Q: The target is a phosphatase from Acetobacter, possibly a single domain of it: MIMQTSSVLSSEGKLKLIIFDCDGVLVDSETICCQVSAEEARLAGMEAPEEKAVEQFSGMALSLIQKKIEKQTGKNLGHDWISKMQKRFIEAMADHLEPVDGVYDMLKRVEKLSVPVRVGSNSSALEMDLKFKKMNMTPYFQDRIHSAQDMGKPKPAPDVYIKAASDEGVKPENCIVLEDSDTGARAAVNAGMMCVLLRAPGLPAPDWPGLKVIHHLSEFSDLIENTINIQKE

The starting design is a 75-residue minibinder: MEEEEAAEFFERFAEHVRKASDDEIDEIESELTALFAFFDPRFIAERLRRFIDENELSPSMREMLEKMLEMMEER

Predicted complex (target, then binder):
């Protein structure tokens, strides 16, 4: 039985820094926006059940969503549709923004291990500060937030993750990135870092060497705790 | 309180807009979207209107900010 002597890092790495993505890992803005899109699609006459909203609309620009609905219904939604949707997204996020399931428990478990944490996101630092304030996460990440957008080097460029490691004085091989997107996972691999990918059960995921797929944040907590326990030996 | 926090975050946004080039309009729009989502939109709209009136902005930036303001002031 060979399964528990290996860490998720390379055989030579010791974990010294965890870097979180924000959207889809800590804060769940994607689900409510997809639900709004599905509702509007249904009103236009497209089949878009609520339980498939994320599958149907996740990651799509509003212009592509409009084209998809118009193609399947034959309707012209008009040139004001994108503005109407933006307003609906604002209102939905105001009322229904949620943390990712299990995130507070995961953050508490990680905090007990005394491994530093940082955030690397395509969102601006202003946007992340607002989301973390709304979700009561600010104390975990004050002064340790890195915006690829503010750097002008969005993911899949590795620059945000390299900066986070550099600011902590940690080498890439001693970092684990927690991501939820293929684009973000590519940024982590491009940075030379181990990546754990949070992906809903049943959705496809890359099978890249060293990429670890999980389905819930409690699995991330288990993985980090096991990694640290192995290192103490 | 909440109104004081909105003013602080809006000033961070305003400083960013004053320094931004037109290549950053999408980022500015995203930040403004977050402000409207997480604070009372009336507070943000009042500050945005004042900001537009009191600052020299490129035509493209002004147009985007005015469109967002108009959208959020609709019923």
């Amino acid at each position: 039985m060979i399964m528990q002597t290996s860490s998720v890092l390379s055989s030579e790495g010791k974990l010294k820094l965890i870097i979180f993505d924000c959207d889809g890992v800590l804060v769940d803005s994607e689900t409510i926006c997809c639900q709004v899109s599905a509702e509007e699609a249904r009103l236009a006459g497209m089949e878009a059940p609520e339980e498939k909203a994320v599958e149907q609309f996740s990651g799509m620009a509003l212009s592509l969503i409009q084209k998809k609905i118009e193609k399947q219904t034959g309707k012209n939604l008009g040139h004001d549709w994108i503005s109407k949707m933006q307003k609906r997204f604002i209102e939905a996020m105001a009322d229904h923004l949620e943390p990712v399931d299990g995130v507070y428990d995961m953050l508490k478990r990680v905090e007990k291990l005394s491994v530093p944490v940082r955030v690397g996101s395509n969102s601006s630092a202003l946007e992340m500060d607002l989301k973390f304030k709304k979700m009561n996460m600010t104390p975990y990440f004050q002064d340790r937030i890195h915006s690829a957008q503010d750097m002008g080097k969005p993911k899949p460029a590795p620059d945000v993750y390299i900066k986070a490691a550099s600011d902590e004085g940690v080498k890439p091989e001693n970092c684990i990135v927690l991501e939820d997107s293929d684009t973000g996972a590519r940024a982590a691999v491009n940075a030379g870092m181990m990546c754990v990918l949070l992906r809903a059960p049943g959705l496809p995921a890359p099978d890249w060497p060293g990429l670890k797929v999980i389905h819930h944040l409690s699995e991330f907590s288990d993985l980090i705790e096991n990694t640290i326990n192995i290192q103490k030996e | 309180m909440e109104e004081e926090e909105a003013a602080e975050f809006f000033e961070r946004f305003a400083e960013h807009v004053r320094k931004a080039s037109d290549d950053e309009i999408d980022e500015i729009e995203s930040e403004l979207t977050a402000l409207f989502a997480f604070f009372d939109p009336r507070f943000i709209a009042e500050r945005l209107r004042r900001f537009i009136d009191e600052n020299e902005l490129s035509p493209s930036m002004r147009e985007m900010l005015e469109k967002m303001l108009e959208m959020m002031e609709e019923r």

How does it sit?

A: All structures and outcomes here are computed, not measured. The binder's helix 2 lies across target I90, M93, L126 and L130. From helix 1, E5 and R12 form salt bridges with target K133 and D129, while helix 4 rests near target K87. Residues numbered above 75 are always the target's.

Q: What do the binder substitutions F9N, F36N and A37V do?

A: This mutant is predicted to bind much more weakly. F9 originally rests against target D129 and L130, F36 against I90, and A37 against I90 and M93. The mutant cannot be placed reliably; trading two aromatic rings for small amides may remove needed hydrophobic surface.

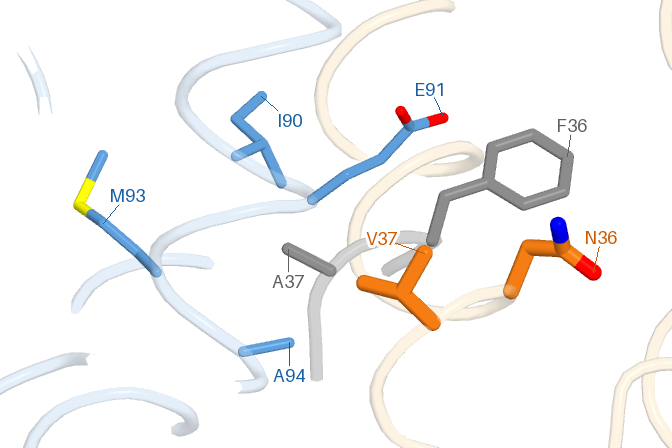
A37V and F36N near target I90 and M93, with old side chains gray, new ones orange and target residues blue. Dashes in these pictures mark polar contacts in a single prediction; the text follows the consensus of the predictions, so the two can differ.

Q: And F9W, E29D and L35Y?

A: Binding becomes far less likely, by the model. In the starting design, F9 and L35 share target L130, and E29 hydrogen-bonds to Q86. Larger rings might crowd that leucine, but no dependable arrangement emerges to show it.

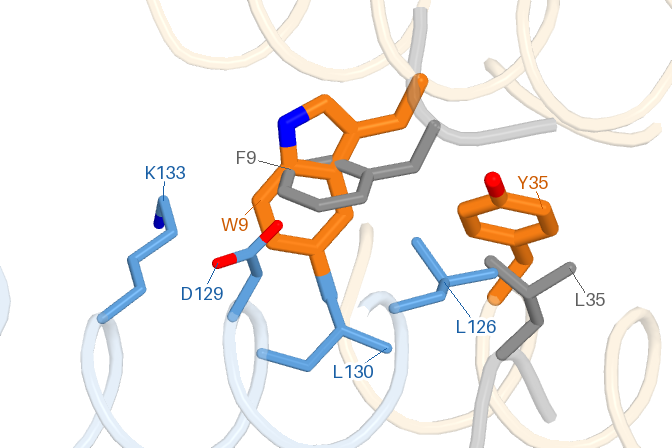
F9W and L35Y near target L126 and L130.

Q: What about A34L, A37E and F38I?

A: The modelled interface deteriorates sharply. L34 reaches target A94, L130 and K131, where alanine made little contact, but I38 loses the phenylalanine's hold on L97 and K131. E37 pairs with K134 yet approaches the like-charged D95. The binder also shifts, making blame hard to assign.

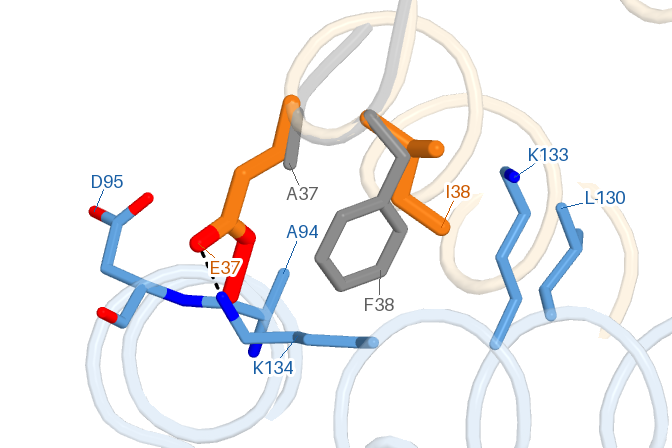
F38I and A37E near target D95, L130 and K134, with the old binder overlaid on the new pose.

Q: How do T33Y, A37Q and R75W fare?

A: They are predicted to weaken binding. Y33 adds target Q86, Q37 retains I90 and M93, and W75 newly meets K87 and E91. Losing E29's hydrogen bond and L35's contact with L130 may outweigh those additions.

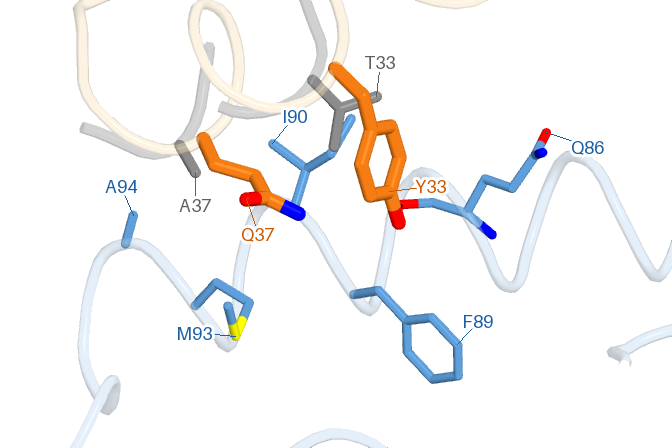
A37Q and T33Y near target Q86, I90 and M93.

Q: What follows from E5A, E31R and F38L?

A: The mutant is much less likely to bind, by the model. Its placement is uncertain, but chemically it gives up the charge that paired with target K133, reverses the charge beside S124, and removes the ring nestled among L97, L130, K131 and K134.

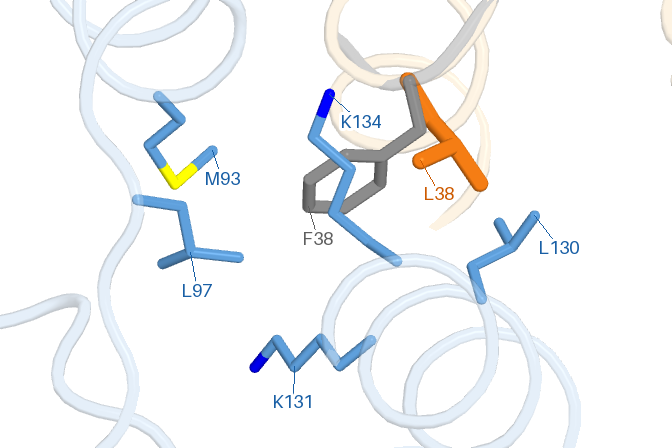
F38L near target L97, L130 and K134, with the mutant overlaid on the earlier pose.

Q: And E31L, L35Y and M71N?

A: These are predicted to be very damaging. L31 touches target L126 and E127 but lacks glutamate's hydrogen bond to S124. Y35 simply keeps L130, while N71 lets go of S83, Q86 and K87. Binder E29 and S30 also lose their hydrogen bonds.

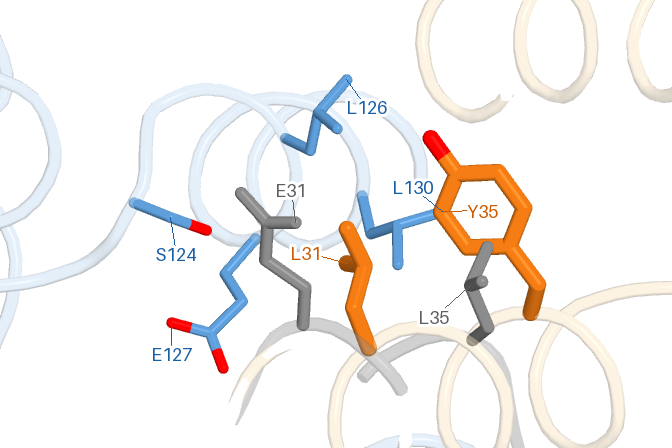
E31L and L35Y near target S124, L126 and L130.

Q: What happens with S30K, E31D and L35F?

A: Predicted binding is far weaker. F35 adds contact with target L126, but K30 loses serine's hydrogen bond to E127. D31 still bonds to S124 while sitting close to E127, so charge repulsion may contribute.

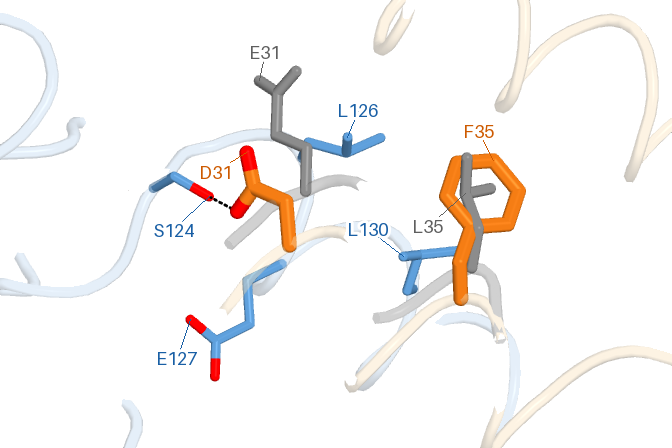
E31D and L35F near target S124, L126 and E127.

Q: How about F9I, M72V and E74W?

A: The modelled interface gets much worse. I9 exchanges target D129 for L126, the shorter V72 only grazes I90, and W74 loses the backbone hydrogen bond to K87. A loosened helix 4 could be part of the cost.

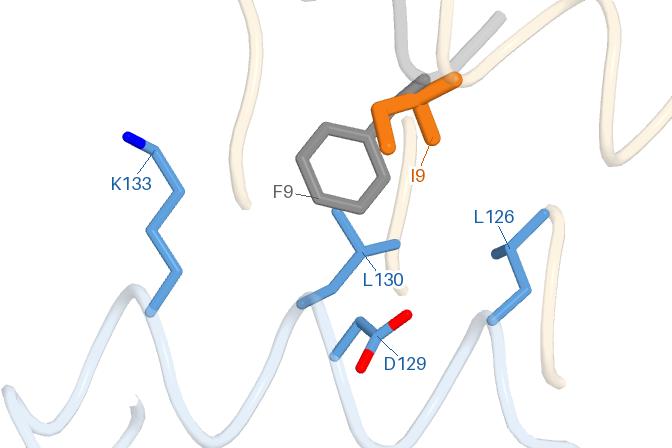
F9I near target L126, D129 and L130.

Q: And E31D, A37P and E74D?

A: This mutant is predicted to bind more weakly. D31 keeps its bond to target S124 and P37 adds A94, but hydrogen bonds from binder positions 30 and 74 disappear. Proline may also strain helix 2.

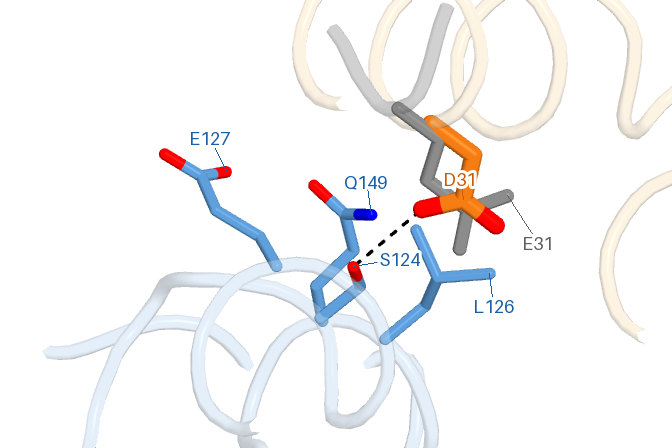
E31D near target S124, L126 and E127.

Q: What do F9P, F13M and F36L do?

A: They are predicted to weaken binding greatly. P9 keeps target L130 and swaps D129 for K133, M13 loses a glancing contact with L126, and L36 leaves I90. The binder shifts and E5's salt bridge breaks, perhaps because proline disturbs helix 1.

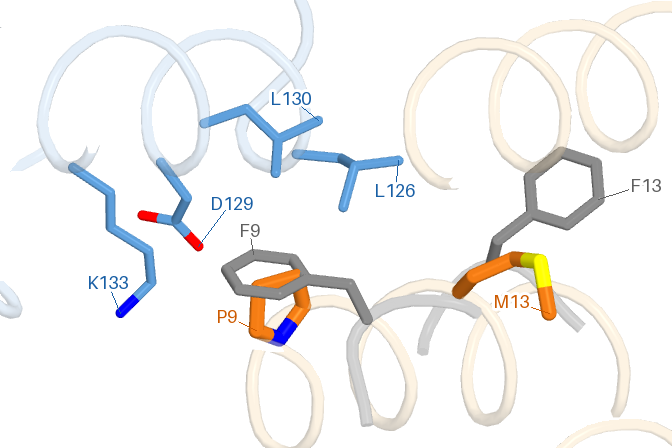
F9P and F13M near target L126, L130 and K133.

Q: What about A7I, E27T and M71V?

A: This mutant is predicted to bind more tightly, replacing the start as the best design so far. E27 sat near the like-charged target D150; neutral T27 avoids that and hydrogen-bonds to Q149. Binder E29 trades its bond to Q86 for a salt bridge with K87. Position 7 still makes no lasting contact, and V71 drops methionine's contacts, so T27 is the likeliest contributor, though it is not isolated. All three substitutions carry forward.

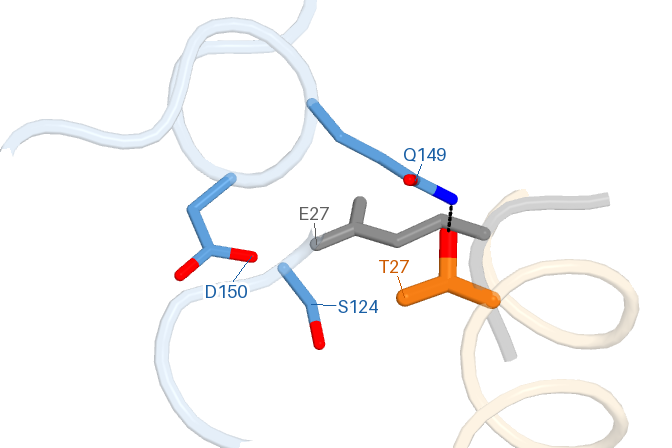
E27T near target Q149 and D150.

Q: On that background, how do F9I, R12K and F13E fare?

A: Binding is far less likely, by the model. I9 retains only target L126, losing D129 and L130. K12, although still positive, does not reproduce arginine's salt bridge with D129, and E13 puts a charge against hydrophobic L126. T27 also loses Q149.

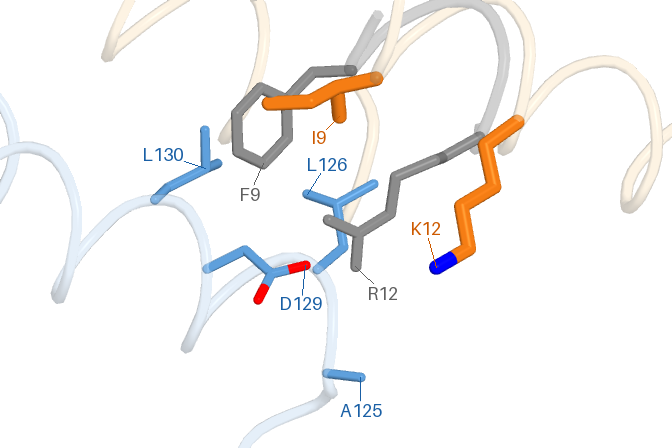
F9I and R12K near target L126, D129 and L130.

Q: And E5L, E29D and A34N?

A: They are predicted to be tolerated, about level with the best design so far, and are not kept. L5 touches target K133 without the salt bridge, and D29 loses K87. As the binder shifts, N34 gains a hydrogen bond to E127, which may compensate.

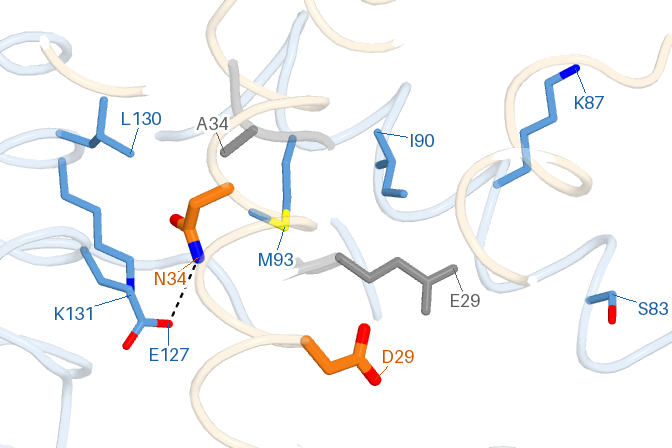
A34N and E29D near target K87 and E127.

Q: What comes of F13L, T33V and A37R?

A: The modelled interface deteriorates badly. L13, like phenylalanine, only brushes target L126. V33 keeps I90 but loses K87, and R37 meets M93 instead of E91. The binder moves and E29's salt bridge goes, possibly to accommodate the long arginine.

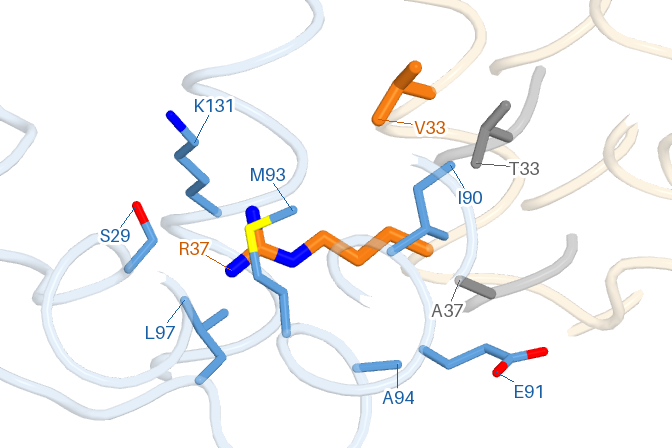
A37R and T33V near target I90, E91 and M93.

Q: How about E5W, R12A and L35D?

A: Much weaker binding is predicted, with no trustworthy placement. The side chains that formed salt bridges with target K133 and D129 are gone, and aspartate brings a charge where leucine skimmed the nonpolar L126 and L130.

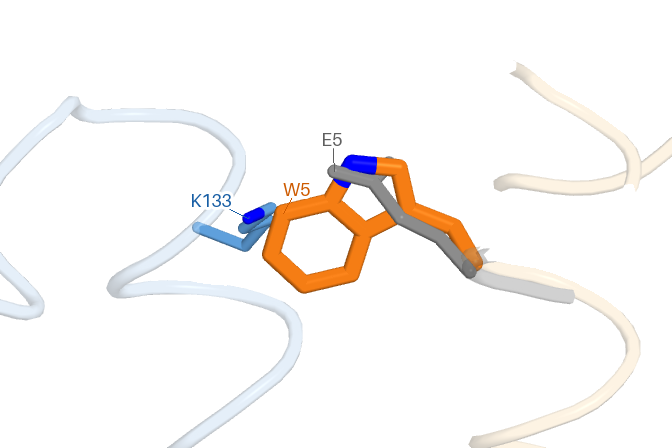
E5W near target K133, with the mutant overlaid on the earlier pose.

Q: What do E24Q, A34L and M68L do?

A: The modelled interface improves, and all three join the best design so far. Where alanine hardly reached the target, L34 fits against M93, E127, L130 and K131. L68 newly touches Q86, and position 24 stays out of contact. Binder E29 returns from K87 to Q86. Filling space at position 34 plausibly helps, but context seems to matter, since A34L also appeared in the damaging mutant with A37E and F38I.

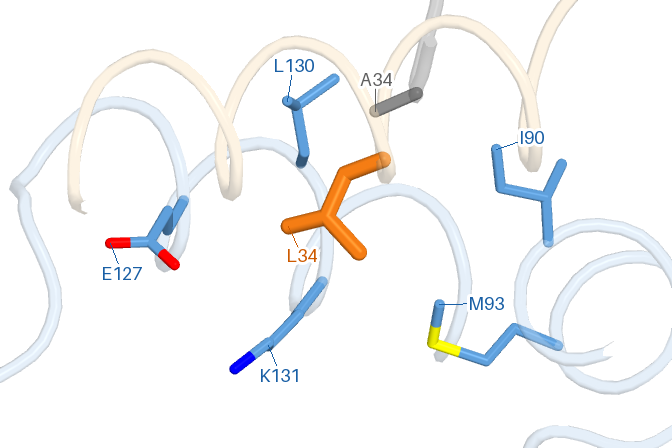
A34L near target M93, E127, L130 and K131.

Q: And F9M, L34V and M72F?

A: Together they are predicted to be highly damaging. M9 keeps target L130 but loses L126 and D129, the shorter V34 loses M93 and K131, and F72 preserves contact with I90. Thinner packing around L130 is a reasonable explanation.

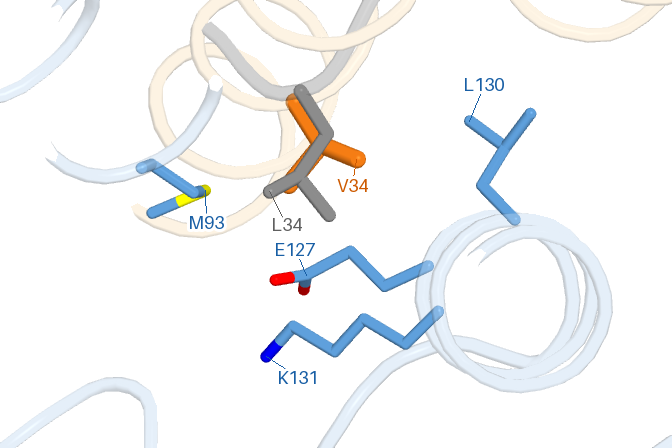
L34V near target M93, L130 and K131.

Q: Which design is best overall?

A: The one carrying A7I, E24Q, E27T, A34L, M68L and M71V. It has a confidently modelled interface and is predicted to bind far more tightly than the start: MEEEEAIEFFERFAEHVRKASDDQIDTIESELTLLFAFFDPRFIAERLRRFIDENELSPSMREMLEKLLEVMEER

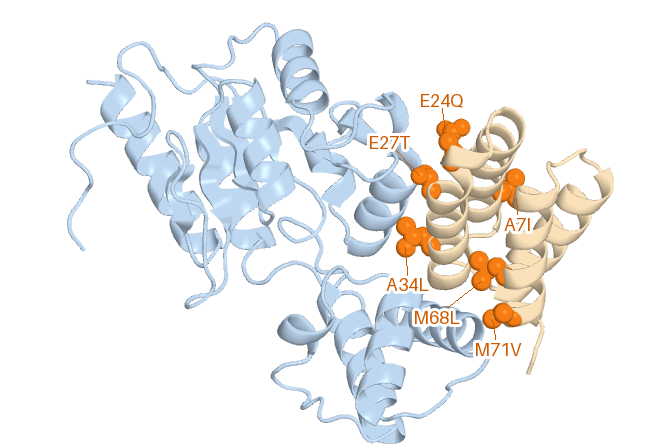
The final complex, with the target pale blue, the binder pale orange and side chains that differ from the start as orange spheres.

Q: What does this target want from a binder?

A: Substitutions always came in threes, so individual preferences are inferences. The predictions favor a hydrophobic centre around target L130, made of binder F9, L34, L35, F38 and F39, with T33, F36, a small A37 and M72 covering target I90.

Around it they favor matched polar partners: arginine at 12 for target D129, neutral threonine at 27 for Q149, serine at 30 for E127 and glutamate at 31 for S124. The glutamates at 5 and 29 appear more negotiable.

They disfavor combinations that replace the phenylalanines at 9, 36 or 38, put proline in a helix, sacrifice hydrogen bonds for bulk, or bring acidic side chains close to target D95, E127 or D150.